Researcher: A lone aspartate on a strand stands out in a largely helical site on this bacterial aspartate racemase.

The target sequence is: MPAVACIMHCVADAITSATPLPLLHIADATADALIAAGVTRVGLLGTRFTMEQPFYRERLAARGLQVLVPPADARAQLHRVIYDELCQGIIRPESRGYFRQVMADLGQHGAQAIILGCTEISLLVDISDAQLPLFDTTALHAEAAAHASVRD

The starting minibinder, 65 residues long, is: SERMRRIMAVMKLQMKRAEKLFLKKFEELKKKSPGDDKKIEEKRKEKLFQKLLQEMMRMYIAAFA

Modelled complex:
Amino acid sequence: MPAVACIMHCVADAITSATPLPLLHIADATADALIAAGVTRVGLLGTRFTMEQPFYRERLAARGLQVLVPPADARAQLHRVIYDELCQGIIRPESRGYFRQVMADLGQHGAQAIILGCTEISLLVDISDAQLPLFDTTALHAEAAAHASVRD
Amino acid sequence: SERMRRIMAVMKLQMKRAEKLFLKKFEELKKKSPGDDKKIEEKRKEKLFQKLLQEMMRMYIAAFA
Repeated sequence: MPAVACIMHCVADAITSATPLPLLHIADATADALIAAGVTRVGLLGTRFTMEQPFYRERLAARGLQVLVPPADARAQLHRVIYDELCQGIIRPESRGYFRQVMADLGQHGAQAIILGCTEISLLVDISDAQLPLFDTTALHAEAAAHASVRD
Repeated sequence: SERMRRIMAVMKLQMKRAEKLFLKKFEELKKKSPGDDKKIEEKRKEKLFQKLLQEMMRMYIAAFA
């Protein structure tokens, strides 16, 4: 449930601020990588929930990033591909072409990089499809957790 | 349902991928940073890995809800 997921993230923030272990919020790991790369405008792909709900976008915006998402009809189609194809292990060339077009459109509107907000998107596209740097939230989050594990 | 079963299978694959990436990076960093008691490092590693899994579950559910 999108609303339930939003509530869980809010509670996690409050809980983490009261503990000795560092917060591993996925948006922070992604923001750190984007800022280090000199990115200020970034396209966001994911499910409709990820692209439309404020909790993820607002956290990135608080870090100084301008987040662009595809138009509503494109967001709906990306969402359907993720749920009906990628979650089922189905990789279709037509869907790769559609994602490629959406990423190109984001670049034409000023995106300097693309966030893959759902790791299943990496099953479909790679850097050769985007002509922009791709930032996989899953990989960045796992790497941040590893860094935190070896630090005091 | 079969659709839900497929979604859970893909989610398990994503968690395995995240675990692999986490462990690979952890071992690389451990080799560069001698020092902490091995037992302390394993305890901290397990807690942060569990936090990673919790955040991934939240995002994955939101992505597919």

How do they fit together?

Modeller: Every structure and binding effect here is computed, not measured. The binder's first helix reaches that aspartate, Asp136, and lies against the target helix running through Ala139 to Val150. Its second helix covers more of the same surface.

Researcher: Would the R17S/K45N candidate be preferred over the starting design for engaging the target?

Modeller: No, the start is predicted to bind better and remains the current lead. Its Arg17, in the first helix, forms a salt bridge with target Asp136 and a hydrogen bond to Thr119, while its Lys45, in the second, only grazes target Ser149. Serine is probably too short to replace arginine, but the candidate's placement is uncertain and neither mutation is isolated.

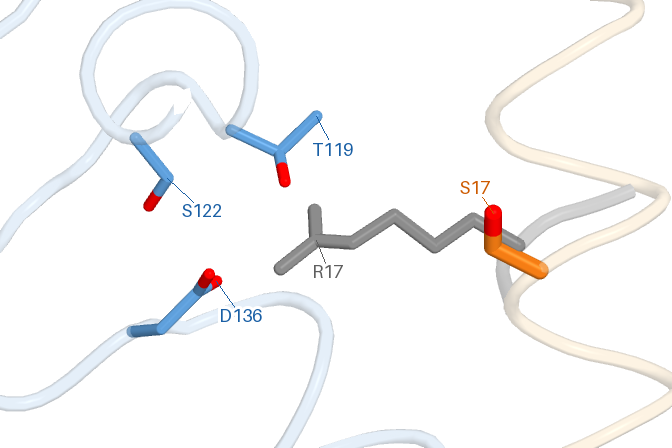
R17S laid onto the earlier pose, with the old side chain gray, the new one orange, and target Thr119, Ser122 and Asp136 blue. Here and below, any dashes link polar atoms that lie close in one sampled model; some don't hold up in repeat predictions, and the text doesn't count them.

Researcher: Tell me plainly whether I40R/M56F helps or harms binding.

Modeller: Neither, really, in the prediction, so the lead stays. Both sit in the second helix, where position 40 finds no lasting partner either way. Met56 brushes target Thr138 and His141, whereas phenylalanine rests against Thr119 in a shifted pose, with no evident net benefit.

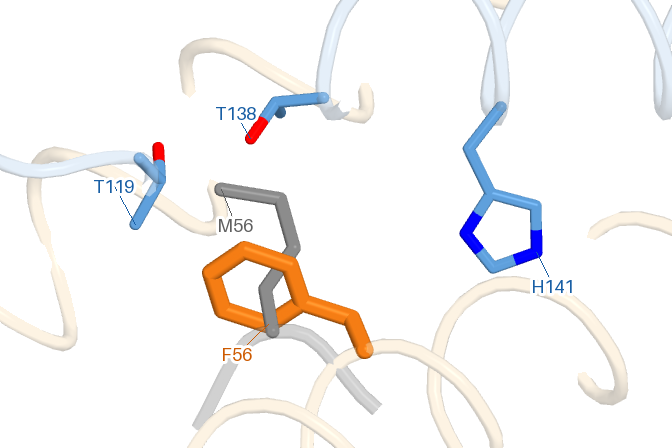
M56F beside target Thr119, Thr138 and His141.

Researcher: Could you help me understand how L48Y affects recognition of the target?

Modeller: Predicted recognition improves greatly, making this the current lead. Leu48, in the second helix, lies against target Leu21, Leu24, Ala148 and Ser149. As the pose adjusts, tyrosine gives up Leu24 but reaches target Asp152 and hydrogen-bonds to it. A ring with a polar tip seems to suit this nonpolar patch with an acidic edge.

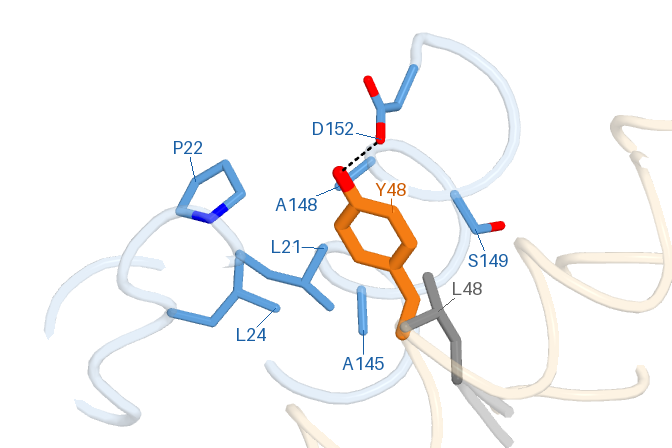
L48Y among target Leu21, Leu24, Ala148, Ser149 and Asp152.

Researcher: Would L13F/L52A be preferred over the current lead?

Modeller: No, the lead is expected to bind far better. In the first helix, Phe13 trades leucine's contact with target Cys87 for Thr119, Glu120 and Leu123. In the second, Leu52 fits against target His141, Ala142 and Ala145, a patch alanine scarcely reaches. Lost packing there is a plausible cause, though either mutation could contribute.

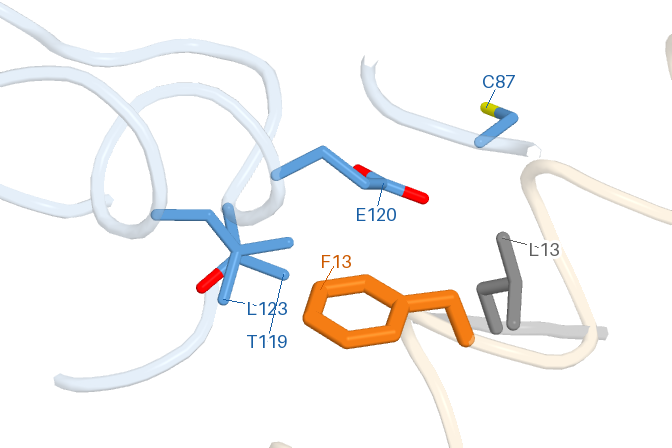
L13F near target Cys87, Thr119, Glu120 and Leu123.

Researcher: Does S33Y help or harm?

Modeller: Neither, as modelled, and it is not kept. Position 33 lies in the binder's connecting loop, where neither serine nor tyrosine holds a consistent contact with the target.

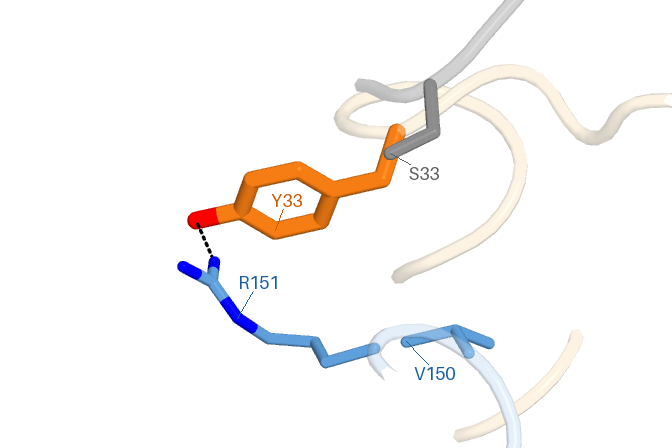
S33Y with target Val150 and Arg151.

Researcher: What does R6M do to recognition?

Modeller: Computed recognition looks essentially the same, so the lead stands. Arg6, in the first helix, leans on target Tyr83 and pairs with Asp84. Methionine keeps only the Tyr83 contact, but the binder shifts and its Arg3 and Ile7 meet target Phe49, perhaps offsetting the lost salt bridge.

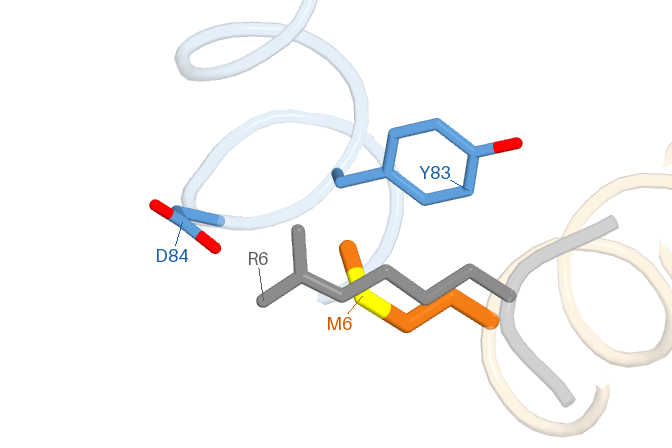
R6M beside target Tyr83 and Asp84.

Researcher: Would L21I/E41L be the better choice for engaging the target?

Modeller: Yes, it is predicted to bind better, and both mutations join the lead. The binder's Leu21, in the first helix, touches target Ala139, while isoleucine also reaches Ala142 and Glu143. In the second helix, an unengaged Glu41 becomes a leucine against target Val150. Either gain in nonpolar packing could be responsible. Binder Tyr48 meanwhile loses target Asp152, so that hydrogen bond appears dispensable here.

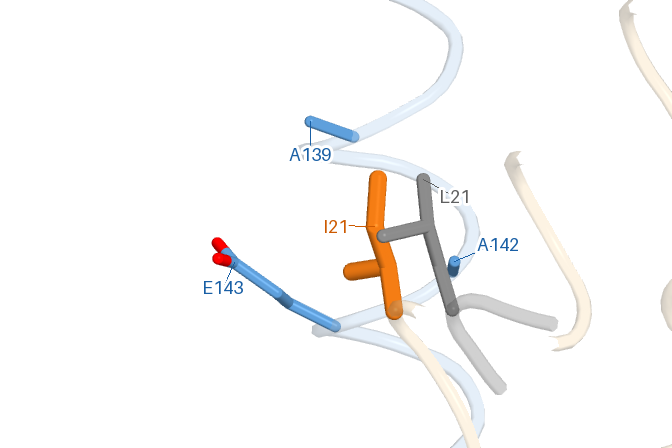
L21I with target Ala139, Ala142 and Glu143.

Researcher: Plainly, is L29T/R44A a help or a harm?

Modeller: A large harm to predicted binding, so it is dropped. Leu29, in the first helix, spans target Ala146, His147 and Val150, of which threonine retains only Val150. Arg44, in the second, hydrogen-bonds to the backbone of target Ala148 and Ser149, which alanine's methyl group cannot do. The pose shifts, and both shortened side chains may loosen this end of the interface.

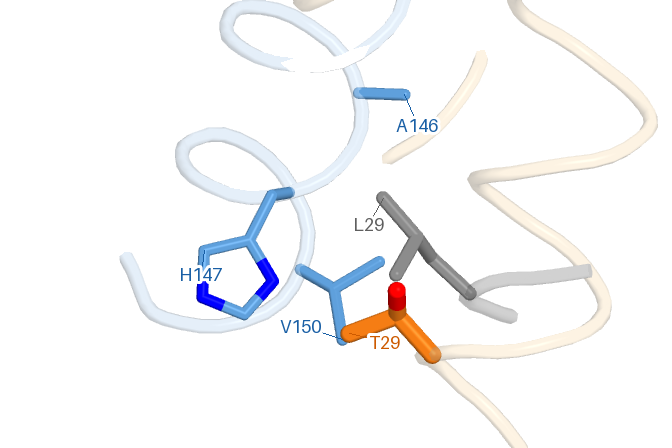
L29T beside target Ala146, His147 and Val150.

Researcher: I wonder how well the binder recognises the target with L52T.

Modeller: Recognition suffers badly in the prediction, and leucine stays. Threonine still meets target His141 but loses Ala142 and Ala145. This single mutation suggests that those small target residues need a larger nonpolar partner, which also fits the earlier candidate containing L52A.

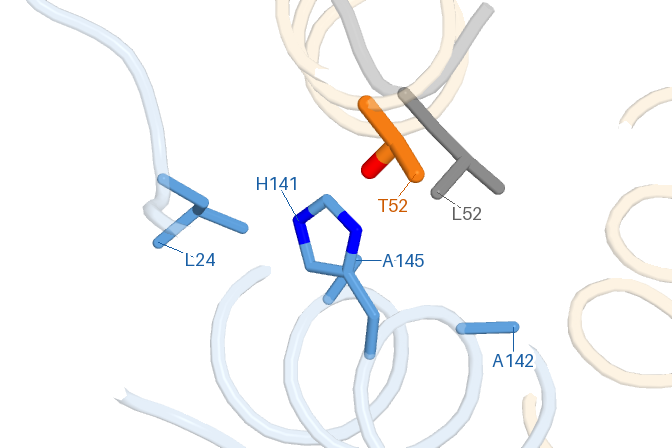
L52T among target Leu24, His141, Ala142 and Ala145.

Researcher: Would F49L be preferred over the current lead?

Modeller: Yes, its computed binding is better, and it becomes the lead. Neither side chain at this second-helix position steadily touches the target, so direct contacts don't explain the gain. The effect may be indirect: the binder shifts, its Arg6 moving from target Tyr83 and Asp84 to Gln88, and its Ile7 meeting target Cys87.

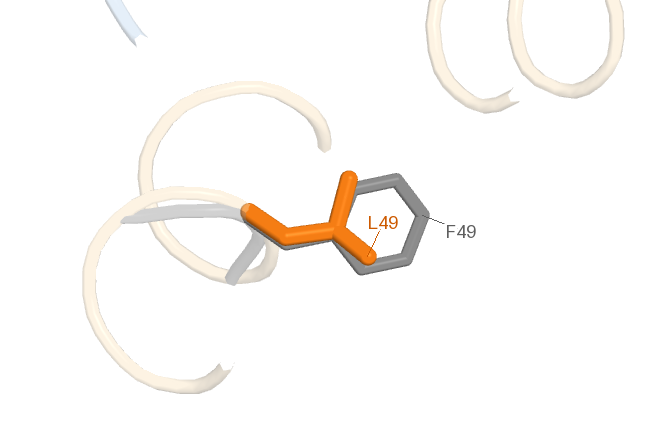
F49L with the old binder laid onto the new pose and no target residue close enough to draw.

Researcher: Tell me whether A63L helps or harms.

Modeller: Neither, by prediction, so alanine stays. Near the end of the second helix, Ala63 just skims target Tyr83. Leucine settles against that ring and its backbone hydrogen-bonds to the same residue, yet the added contacts bring no clear advantage.

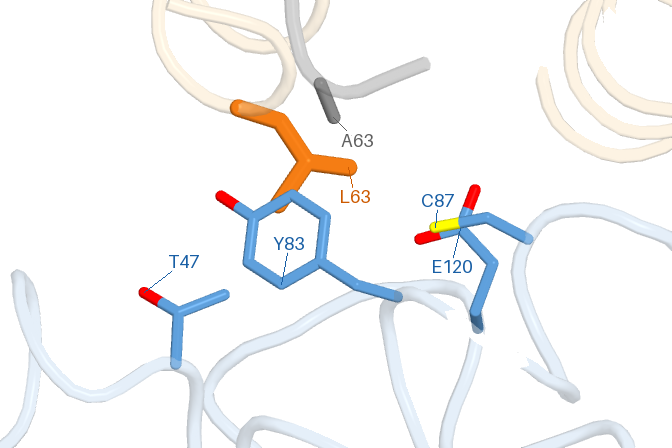
A63L near target Thr47, Tyr83, Cys87 and Glu120.

Researcher: How does E19A/D37K affect recognition?

Modeller: Modelled recognition suffers greatly, and the lead is unchanged. Neither Glu19, in the first helix, nor Asp37, in the loop, has a regular target partner. Ala19 has none either, while Lys37 gains a salt bridge with target Asp152. These contacts don't explain the decline. The accompanying shift might, since binder Gln14 loses its hydrogen bond to target Ser122 and binder Arg17 leaves target Thr138.

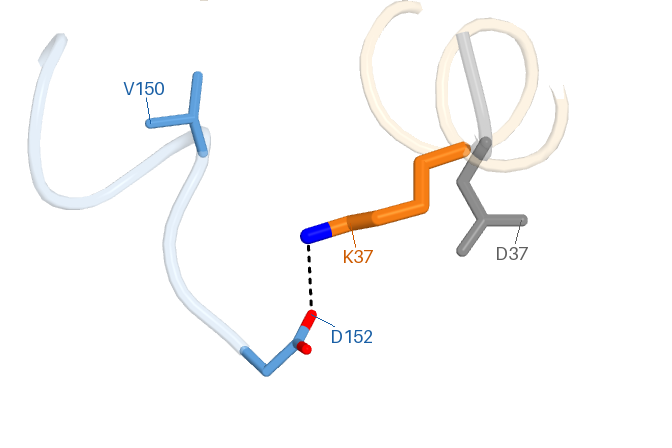
D37K with target Val150 and Asp152.

Researcher: Would L41F be favored over the lead?

Modeller: No; neither is predicted to bind better, and leucine is retained. Both side chains rest on target Val150, so the larger ring apparently adds nothing useful.

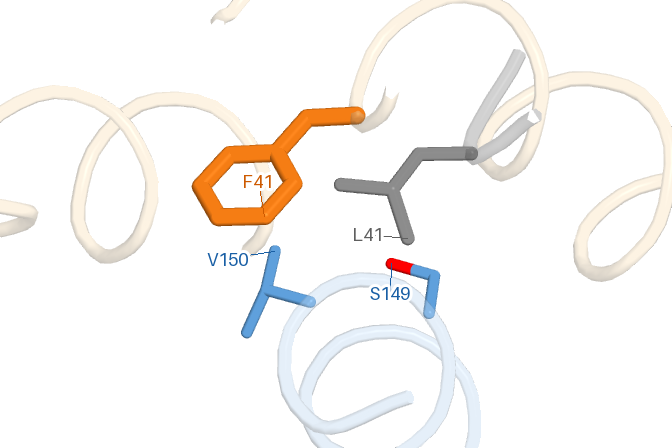
L41F beside target Ser149 and Val150.

Researcher: Does A62T help binding or harm it?

Modeller: Neither, as computed, so the lead holds. Ala62, late in the second helix, contacts target Met8. Threonine lets that contact go, suggesting that it contributes little.

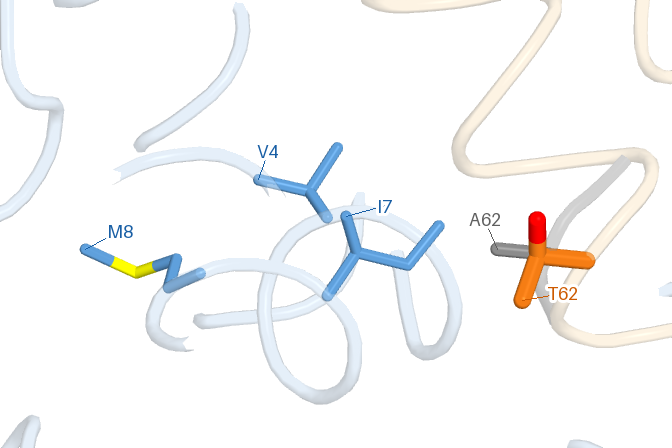
A62T near target Val4, Ile7 and Met8.

Researcher: Help me understand the effect of R17Q/F26L on recognition.

Modeller: Recognition is predicted to suffer, and neither mutation is kept. Binder Arg17 bridges to target Asp136 and hydrogen-bonds to Thr119 and Ser122, whereas neutral glutamine merely lies against Thr119. Farther along the first helix, Phe26 covers target Val150, which leucine hardly reaches, and the pose shifts. Both candidates lacking Arg17 fare worse, hinting that its charge and reach matter, but each carries another mutation.

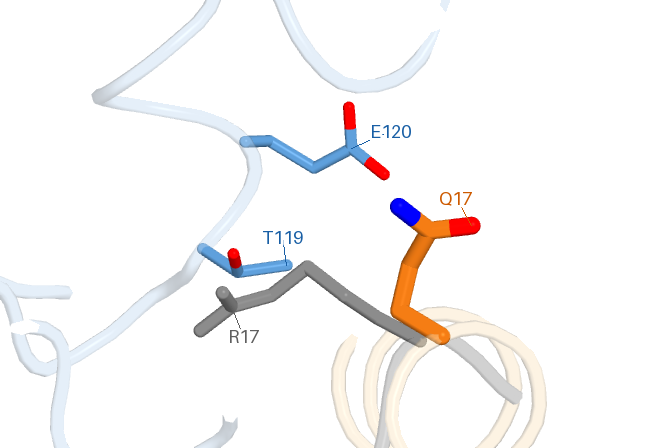
R17Q with target Thr119 and Glu120, the old binder laid onto the new pose.

Researcher: Would F64R be preferred for engaging the target?

Modeller: No; expected binding is about equal, so phenylalanine stays. At the tip of the second helix, both side chains contact target Tyr83 and Cys87. Arginine adds a salt bridge with target Glu120, but binder Arg17 loses its hydrogen bond to target Thr119, and the changes may cancel.

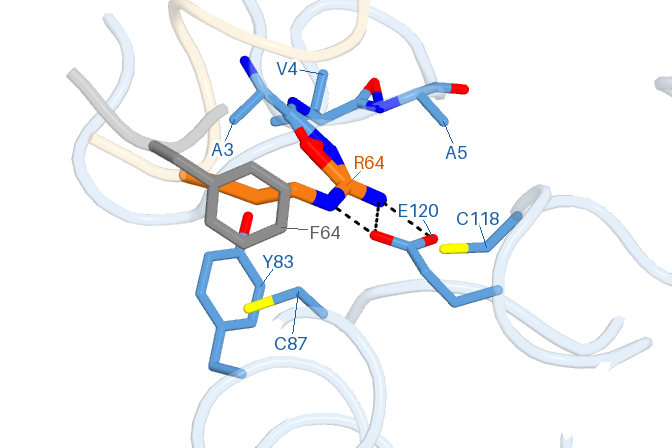
F64R among target Tyr83, Cys87, Cys118 and Glu120.

Researcher: Tell me plainly whether L13V helps or harms.

Modeller: It harms predicted binding severely and is set aside. Leucine only brushes target Leu123, and valine only Glu120, so their own contacts leave this unexplained. Valine is less comfortable in helices and may disturb the binder's seating: the pose moves, and binder Arg17 loses target Ser122 and Thr138. The candidate containing L13F also fares poorly, though L52A clouds that comparison.

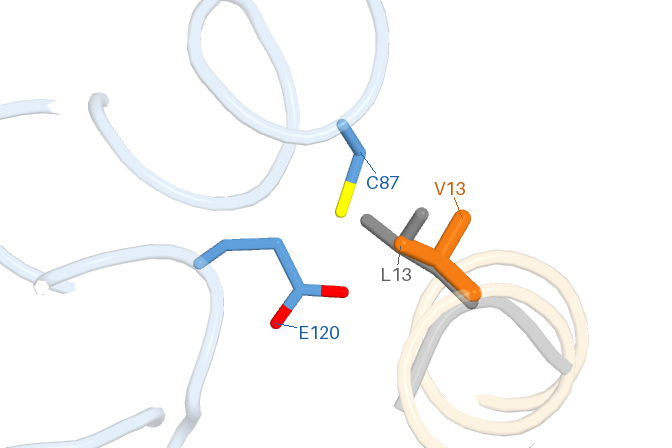
L13V with target Cys87 and Glu120, the old binder laid onto the new pose.

Researcher: What happens to recognition with F22Y?

Modeller: It suffers in the prediction, so the lead keeps Phe22. Either ring extends from the first helix onto target Ala145 and Ala146, so the partners alone give no explanation. The added hydroxyl may be awkward on this nonpolar surface, and the binder shifts, its Arg3 and Arg6 leaving target Gln88.

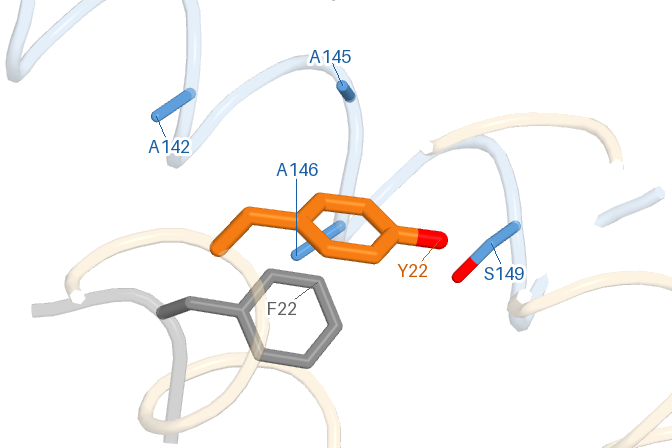
F22Y beside target Ala142, Ala145, Ala146 and Ser149.

Researcher: Which candidate ranks highest overall?

Modeller: The one carrying L21I/E41L/L48Y/F49L. It is predicted to bind far better than the start, with a confidently modelled interface.

Its sequence is: SERMRRIMAVMKLQMKRAEKIFLKKFEELKKKSPGDDKKILEKRKEKYLQKLLQEMMRMYIAAFA

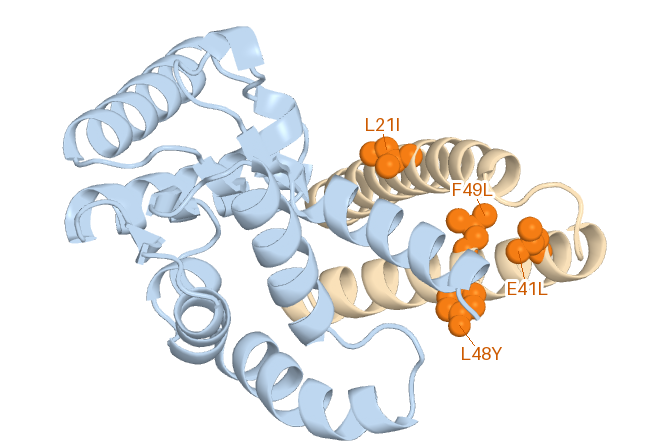
The whole final complex, with the target pale blue, the binder pale orange and the side chains that differ from the start as orange spheres.

Researcher: What does this target want from a binder?

Modeller: The predictions favor substantial nonpolar side chains along the target's alanine-rich helix, supplied by binder Ile21, Phe22, Phe26, Leu29, Leu52 and either leucine or phenylalanine at 41. Single mutations give the clearest support for leucine at 52, phenylalanine at 22 and tyrosine at 48, near target Asp152. They also favor leucine at binder positions 13 and 49, despite little or no direct contact.

For polar contacts, the predictions favor binder Arg17 facing target Asp136, with binder Gln14 hydrogen-bonding nearby, and binder Arg44 near target Ser149. The evidence for both arginines comes from paired mutations, and for Gln14 from its modelled contacts alone.

They argue against a small polar residue at binder position 52, a ring hydroxyl at 22, valine at 13, and the combinations L29T/R44A and E19A/D37K. An extra salt bridge at the edge is not enough to improve predicted binding, so a new contact is best judged by what the rest of the interface keeps.